Scientist: The binder covers a largely helical surface of a FadR/GntR family transcriptional regulator from Bacillaceae, where leucines and valines lie among charged and polar side chains.

The target sequence is: ALLMKKEDVKQLLEVRKLLEIGVASLAAEKRTEADLERIQDALKEMGSIEADGELGEKADFAFHLALADASQNELLKHLMNHVSSLLLDTMRDTRKIWLFSKKTSVQRLYEEHERIYNAVAAGNGAQAEAAMLAHLTNVEDVLSGYFEENVQ

The starting minibinder, 65 residues long, is: DDDDDDDDSDEERELKFAIKVLFGLQKIRRENEERKKRGEGNPQIDALLKKEIDFLIKEIKDYLQ

Backbone model:
Amino acid sequence: ALLMKKEDVKQLLEVRKLLEIGVASLAAEKRTEADLERIQDALKEMGSIEADGELGEKADFAFHLALADASQNELLKHLMNHVSSLLLDTMRDTRKIWLFSKKTSVQRLYEEHERIYNAVAAGNGAQAEAAMLAHLTNVEDVLSGYFEENVQ
Amino acid sequence: DDDDDDDDSDEERELKFAIKVLFGLQKIRRENEERKKRGEGNPQIDALLKKEIDFLIKEIKDYLQ
Repeated sequence: ALLMKKEDVKQLLEVRKLLEIGVASLAAEKRTEADLERIQDALKEMGSIEADGELGEKADFAFHLALADASQNELLKHLMNHVSSLLLDTMRDTRKIWLFSKKTSVQRLYEEHERIYNAVAAGNGAQAEAAMLAHLTNVEDVLSGYFEENVQ
Repeated sequence: DDDDDDDDSDEERELKFAIKVLFGLQKIRRENEERKKRGEGNPQIDALLKKEIDFLIKEIKDYLQ
């Protein structure tokens, strides 16, 4: 069962878009090599999904937190930490749908994060913004489609 | 129409981002207030918005001193 209602998910995704698109752009601009290693470690953990029987939402959140750290922006880091539990709930619900959908897979979710990482590693802020927006839009579409099917 | 300052310092860019986030969160909070009038509000989201808005206001005020 999902943890969140449709309208709650919509509002939390608006919050995510407000914060994380800018985070991705700043991370691409400001990241150090050590930052990139941390982001890549979280990405690799996402790719090894069997690790703890979890849905991978902790690695997903760690990826986004590592981006916030790479932004070198203390305000963004604090904001990301403040919203952490509700963001985790969103990520958990997204990953449940991916795991139980024959048309969508954890591999596709991994590839979305990989595109963000690649843009950040390239130092390309515009590309990083586009990749994050696309990722969050796809999350919204997947969850909205689920709610539409399971309400009627 | 809006003239952006192309030569912003890191602190100025951070302030502009904080103000942008503050306005965005205030908009979402107004939307959540409308949900509450219909009995559809989520107390956890309301608490989150209040906490983040209060935090941002304090940070912006401290910067502008």

Colleague: Its second and third helices provide most of the contacts. Structures and binding outcomes alike come from computation, with nothing measured. Each variant is compared with the working design, the best so far.

Scientist: How do the binder changes Phe17Leu and Asn32Phe affect affinity?

Colleague: They are predicted to lower it. Leu17 keeps target Leu76 but loses Gly22, while Phe32 rests against target Gln11 as the asparagine did. The binder also shifts, separating its Val21 from target Leu19. Either change could be responsible, and the starting design stays.

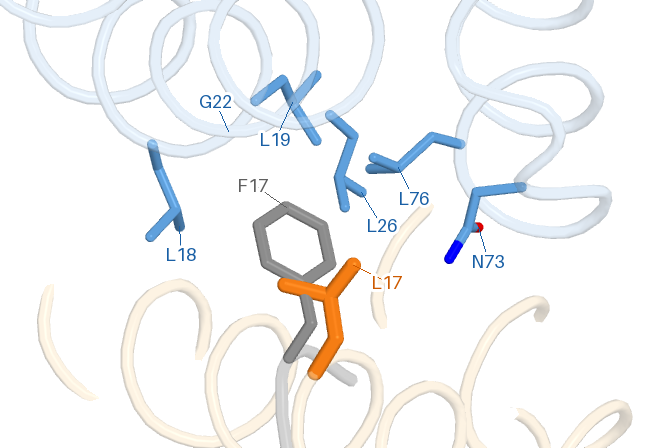
Phe17Leu near target Gly22 and Leu76, with the old side chain gray, the new one orange and target residues blue. Here and below, any dashes link polar atoms that lie close in one sampled model; the text goes by what most predictions agree on, which may be fewer bonds.

Scientist: How would you rate Glu14Asn, Glu31Arg and Asp46Glu together?

Colleague: Beneficial, by prediction, so this becomes the working design. Binder Asn14 turns a packing contact with target Asn73 into a hydrogen bond. Arg31 replaces an acid beside target Glu14 with a salt bridge, plausibly exchanging repulsion for attraction. Position 46 has no steady contact either way.

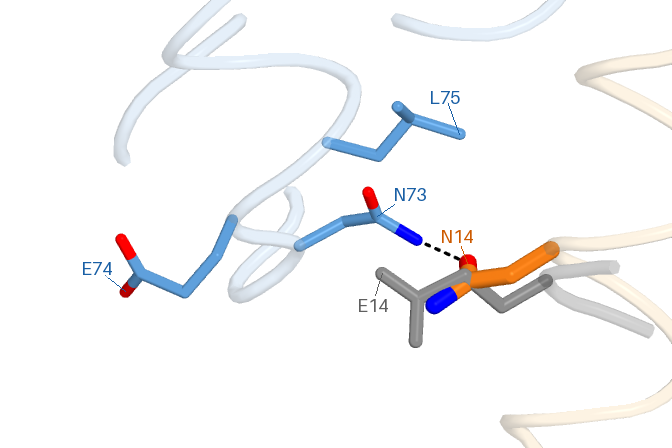
The binder's Glu14Asn beside target Asn73, Glu74 and Leu75.

Scientist: Does a variant with Arg35Asn and Glu52Arg outperform the working design?

Colleague: No, it is predicted to underperform badly, and cannot be placed reliably on the target. It gives up Arg35's salt bridge to target Asp8 and hydrogen bond to Gln11, along with Glu52's hydrogen bond to target His82. Any of those losses might matter.

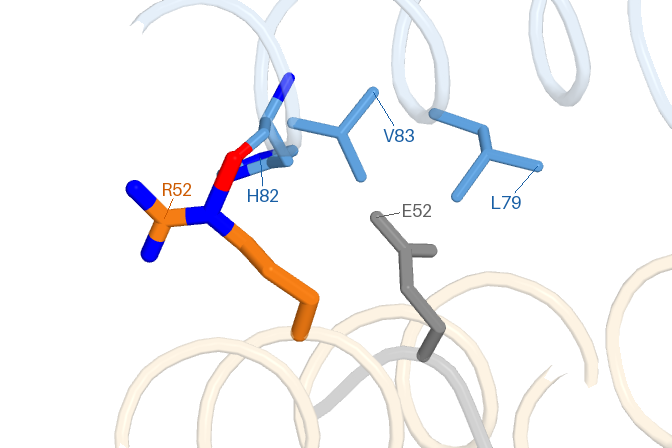
Glu52Arg beside target Leu79, His82 and Val83.

Scientist: Suppose Arg31Glu, Asn42Tyr and Glu59Ala go in. Is binding predicted to drop?

Colleague: Yes, steeply. Glu31 again puts negative charge beside target Glu14. In the binder's loop, Tyr42 touches target Met4 and Asp8 but lacks the asparagine's hydrogen bond, and Ala59 hardly reaches target Leu75. The added aromatic contact apparently cannot compensate.

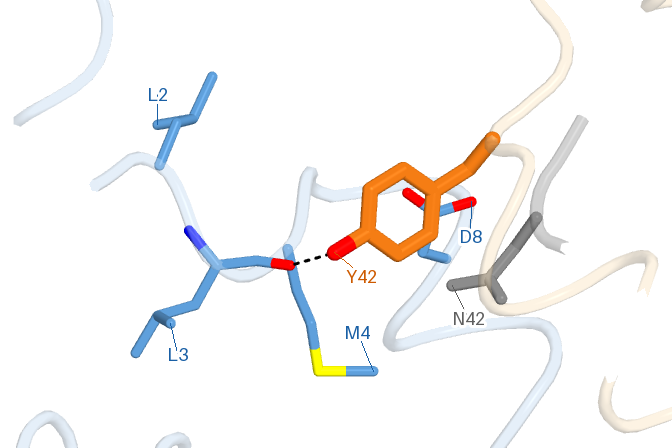
Asn42Tyr near target Met4 and Asp8.

Scientist: Do Arg13Ile, Arg35Asp and Lys51Met reduce affinity?

Colleague: Yes, predicted affinity falls sharply, with no dependable bound arrangement. The arginines' salt bridges to target Glu29 and Asp8 are forfeited, and the lysine against target His82 is replaced. Asp35 would also face target Glu7 and Asp8, which probably repel it.

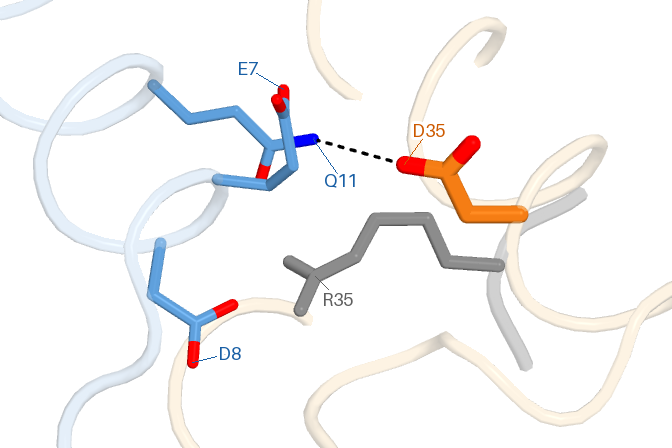
Arg35Asp beside target Glu7, Asp8 and Gln11.

Scientist: What do Asn14Gln and Phe55Leu do to affinity?

Colleague: They lower it, in the model. The longer Gln14 touches target Asn73 without the hydrogen bond. On the third helix, Leu55 keeps target His78 and Leu79 but trades Leu75 for His82. Even conservative changes may spoil a fit that depends on reach.

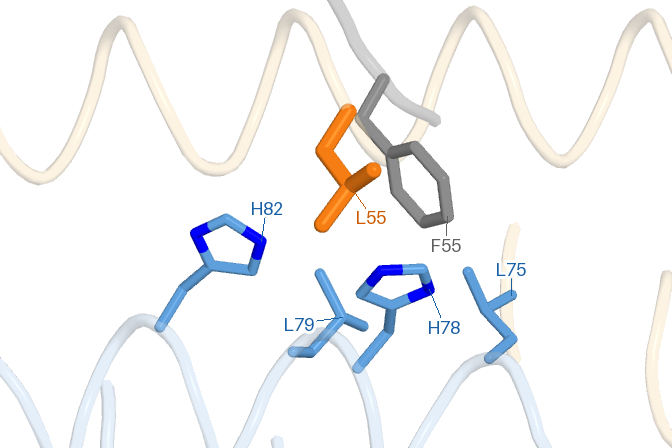
Phe55Leu among target Leu75, His78, Leu79 and His82.

Scientist: How do you rate Arg31Lys with Arg35His?

Colleague: Very harmful to predicted binding. Lys31 keeps the charge but makes no lasting contact with target Glu14. His35 loses the bridge to target Asp8 and only grazes Glu7 and Gln11. This acidic patch seems to suit arginine's length and broad hydrogen-bonding tip.

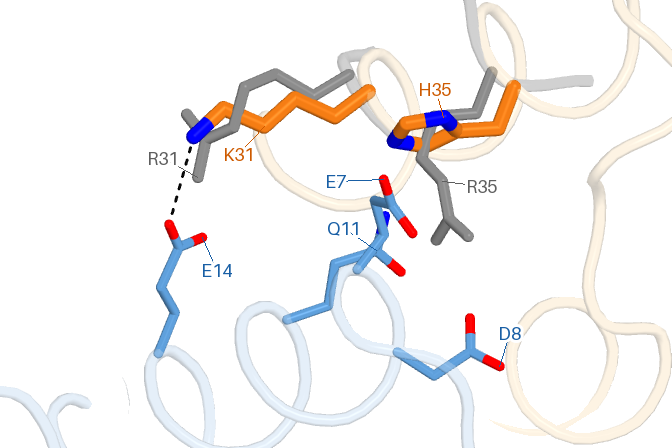
Arg35His and Arg31Lys near target Glu7, Asp8, Gln11 and Glu14.

Scientist: Is it fair to say that Leu25Lys with Phe55Leu beats the working design?

Colleague: No, it is predicted to fall far behind, and its placement is uncertain. Binder Leu25 normally lies against target Val15 and Leu18, where lysine would probably bury a charge. The ring contacting target Leu75 goes too, so the lysine may not be solely to blame.

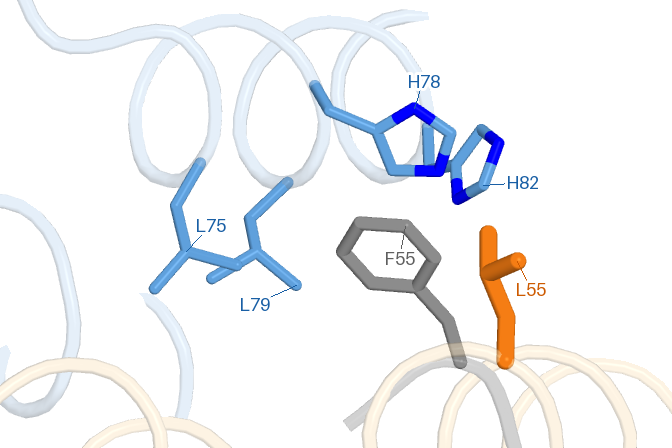
Phe55Leu with target Leu75, His78, Leu79 and His82.

Scientist: With Gly24Pro and Leu48Glu, is binding expected to drop?

Colleague: Yes, greatly. Pro24 gains contact with target Leu18, but proline tends to distort helices. Leu48 covered target Val83 and Leu86, whereas the charged Glu48 merely brushes Leu86. The binder shifts, and its Ile28 loses target Val15.

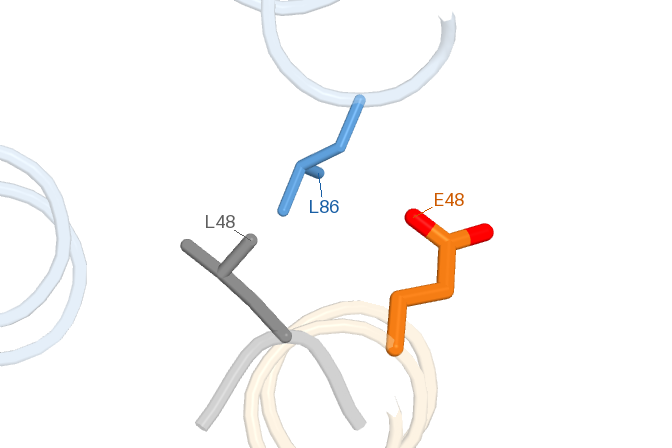
Leu48Glu beside target Leu86.

Scientist: Do Ile45Tyr and Leu48Phe weaken binding?

Colleague: Yes, severely in the prediction. Tyr45 loses target Leu12 but reaches Gln11, Leu86 and the Asp8 backbone, and Phe48 adds target Val15. Those gains don't explain the result, though binder Arg35 loses its hydrogen bond to target Gln11, perhaps through crowding.

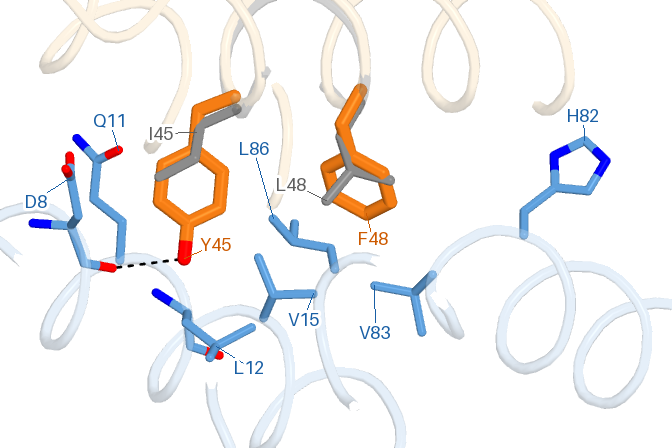
Ile45Tyr and Leu48Phe near target Asp8, Gln11, Val15 and Leu86.

Scientist: How do Ile28Tyr, Leu48Val and Leu56Phe alter affinity?

Colleague: They are expected to cut it drastically, and no trustworthy complex emerges. Ile28 sat against target Gln11, Glu14 and Val15, Leu48 against target Val83 and Leu86, and Leu56 against target Leu79. Two bulky rings and a shortened side chain may fit that surface poorly.

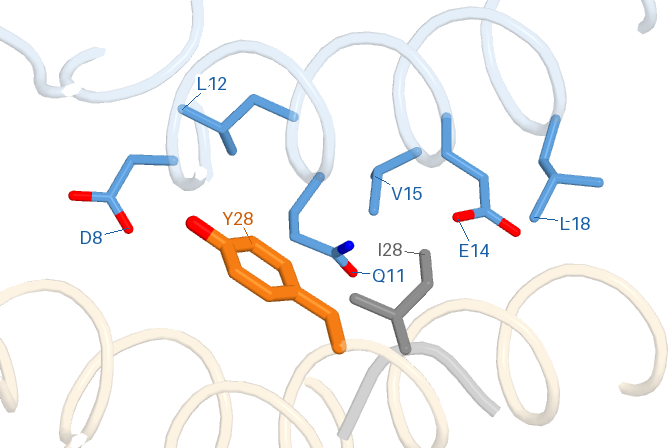
Ile28Tyr near target Gln11, Glu14 and Val15.

Scientist: What is your rating of Ile28Arg with Glu52Asn?

Colleague: Strongly harmful, as computed, again without a reliable placement. Arg28 might pair with target Glu14, but it replaces a compact hydrophobic group beside Val15. Asn52 may be too short to keep the glutamate's contacts with target Leu79 and His82.

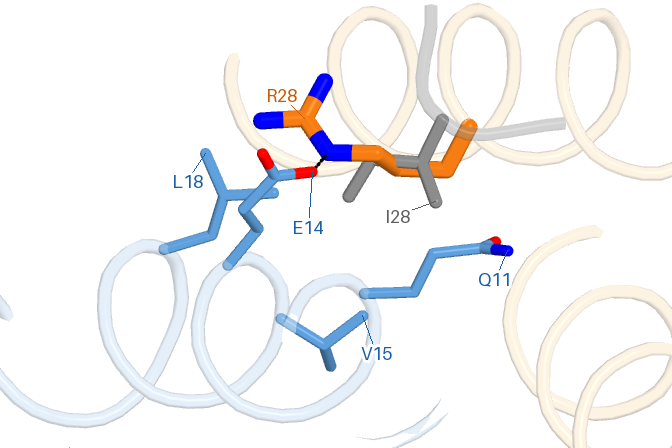
Ile28Arg beside target Gln11, Glu14, Val15 and Leu18.

Scientist: Does Phe17Leu with Glu40Asp outperform the working design?

Colleague: Yes, it is predicted to, and both changes carry forward. Leu17 keeps target Leu76 and exchanges Leu19 and Gly22 for Leu75. In the loop, Asp40 forms a salt bridge with target Lys5 that the glutamate lacked, although binder Asp10 loses its bridge to target Lys30. Since Phe17Leu also appears in a losing variant, Asp40 is a plausible contributor, but its effect isn't isolated.

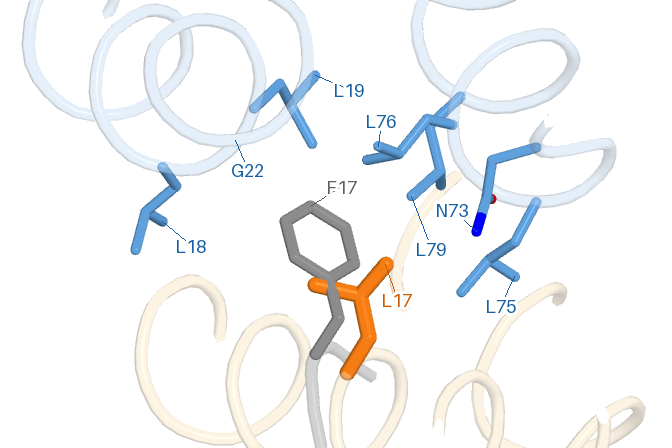
Phe17Leu near target Leu19, Gly22, Leu75 and Leu76.

Scientist: Assume Ile28Phe and Lys51Glu are introduced. Does predicted binding fall?

Colleague: Yes, a long way. Phe28 reaches target Leu18 and makes a backbone hydrogen bond to Gln11, while Glu51 loses the lysine's contact with target His82. That loss could matter, or the ring could fit less comfortably than isoleucine.

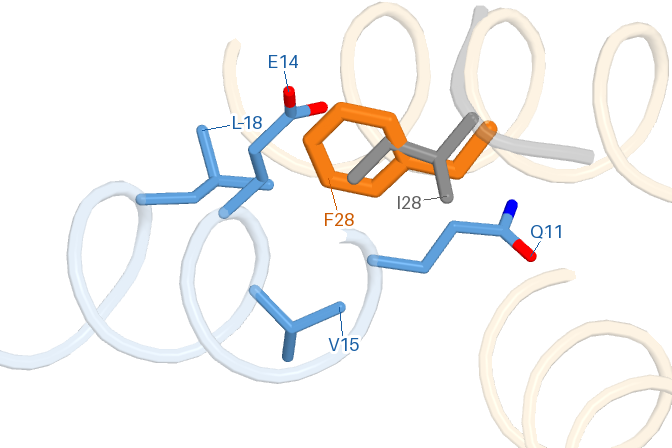
Ile28Phe among target Gln11, Glu14, Val15 and Leu18.

Scientist: Do Leu17Trp and Phe55Asn reduce affinity?

Colleague: Yes, the computed loss is large. Trp17 regains target Leu19 and Gly22, but Asn55 keeps only target His82, giving up Leu75, His78 and Leu79. A small amide probably cannot cover that patch as the ring does.

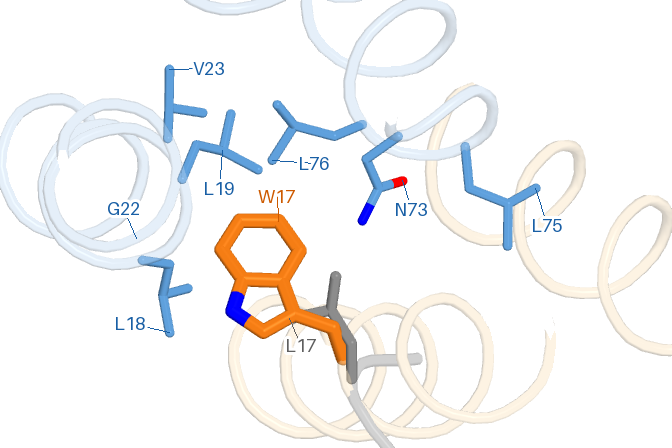
Leu17Trp near target Leu19, Gly22 and Leu76.

Scientist: How does affinity respond to Gly24Arg and Gln44Met?

Colleague: It is predicted to decline. Arg24 leans on target Leu18, which glycine scarcely reached, and Met44 touches target Leu86 as glutamine did. The contacts offer no clear explanation.

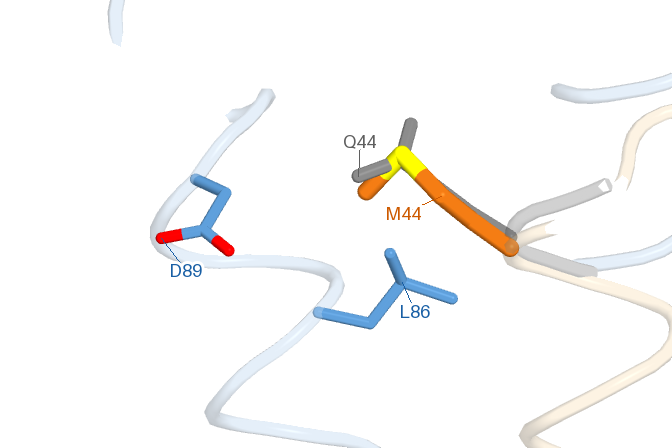
Gln44Met beside target Leu86 and Asp89.

Scientist: How would you judge Arg31Leu with Asn42Leu?

Colleague: Very damaging to modelled binding, with the binder's position left unsettled. Leucine can supply neither Arg31's salt bridge to target Glu14 nor Asn42's side-chain hydrogen bond to target Asp8. These acids appear to need polar partners.

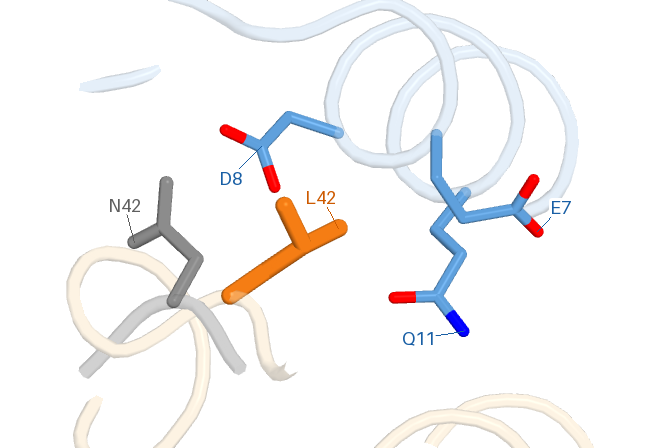
Asn42Leu near target Glu7, Asp8 and Gln11.

Scientist: Would Gln44Met with Glu52Met bind better than the working design?

Colleague: Yes, according to the prediction, and both are kept. Position 44 moves from target Leu86 to Thr90. Met52 gives up the hydrogen bond to target His82 but keeps Leu79 and adds Val15 and Val83, a hydrophobic setting that should suit its flexible, nonpolar chain. Gln44Met also occurs in a weaker variant, which points toward Met52 without proving it.

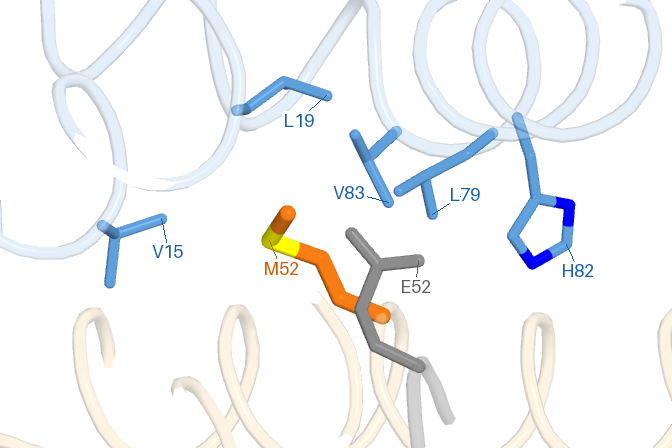
Glu52Met among target Val15, Leu79, His82 and Val83.

Scientist: Which design is best overall?

Colleague: That one, with a confidently modelled interface and far better predicted binding than the start. It carries Glu14Asn, Phe17Leu, Glu31Arg, Glu40Asp, Gln44Met, Asp46Glu and Glu52Met.

Its sequence is: DDDDDDDDSDEERNLKLAIKVLFGLQKIRRRNEERKKRGDGNPMIEALLKKMIDFLIKEIKDYLQ

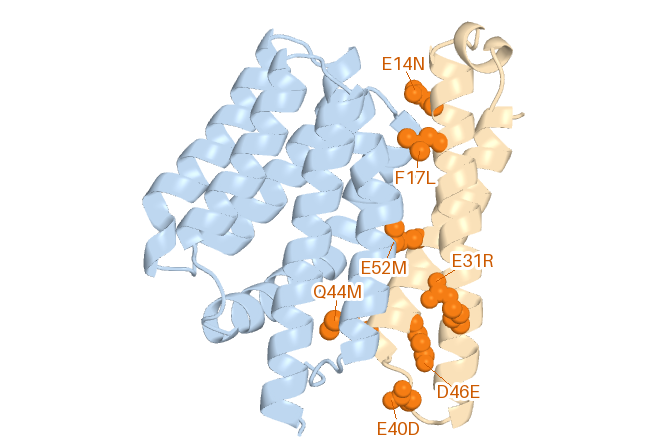
The final complex, with the target pale blue, the binder pale orange and changed side chains as orange spheres.

Scientist: So what does this target want from a binder?

Colleague: The predictions favor a hydrophobic center with polar edges, though the changes come in groups, so individual roles are inferred. In the center, binder Leu25 and Ile28 cover target Val15 and Leu18, Leu48 and Met52 meet target Val83, and Phe55 spans target His78, Leu79 and His82.

At the edges, they favor binder arginines at 31 and 35 facing target Glu14 and Asp8, aspartate at 40 facing target Lys5, and asparagines at 14 and 42 to hydrogen-bond with target Asn73 and Asp8. They argue against charges at binder positions 25, 28 and 48, aromatic rings at 28, 45 and 48, proline within the second helix, shrinking Phe55, and replacing either arginine at the acidic patch.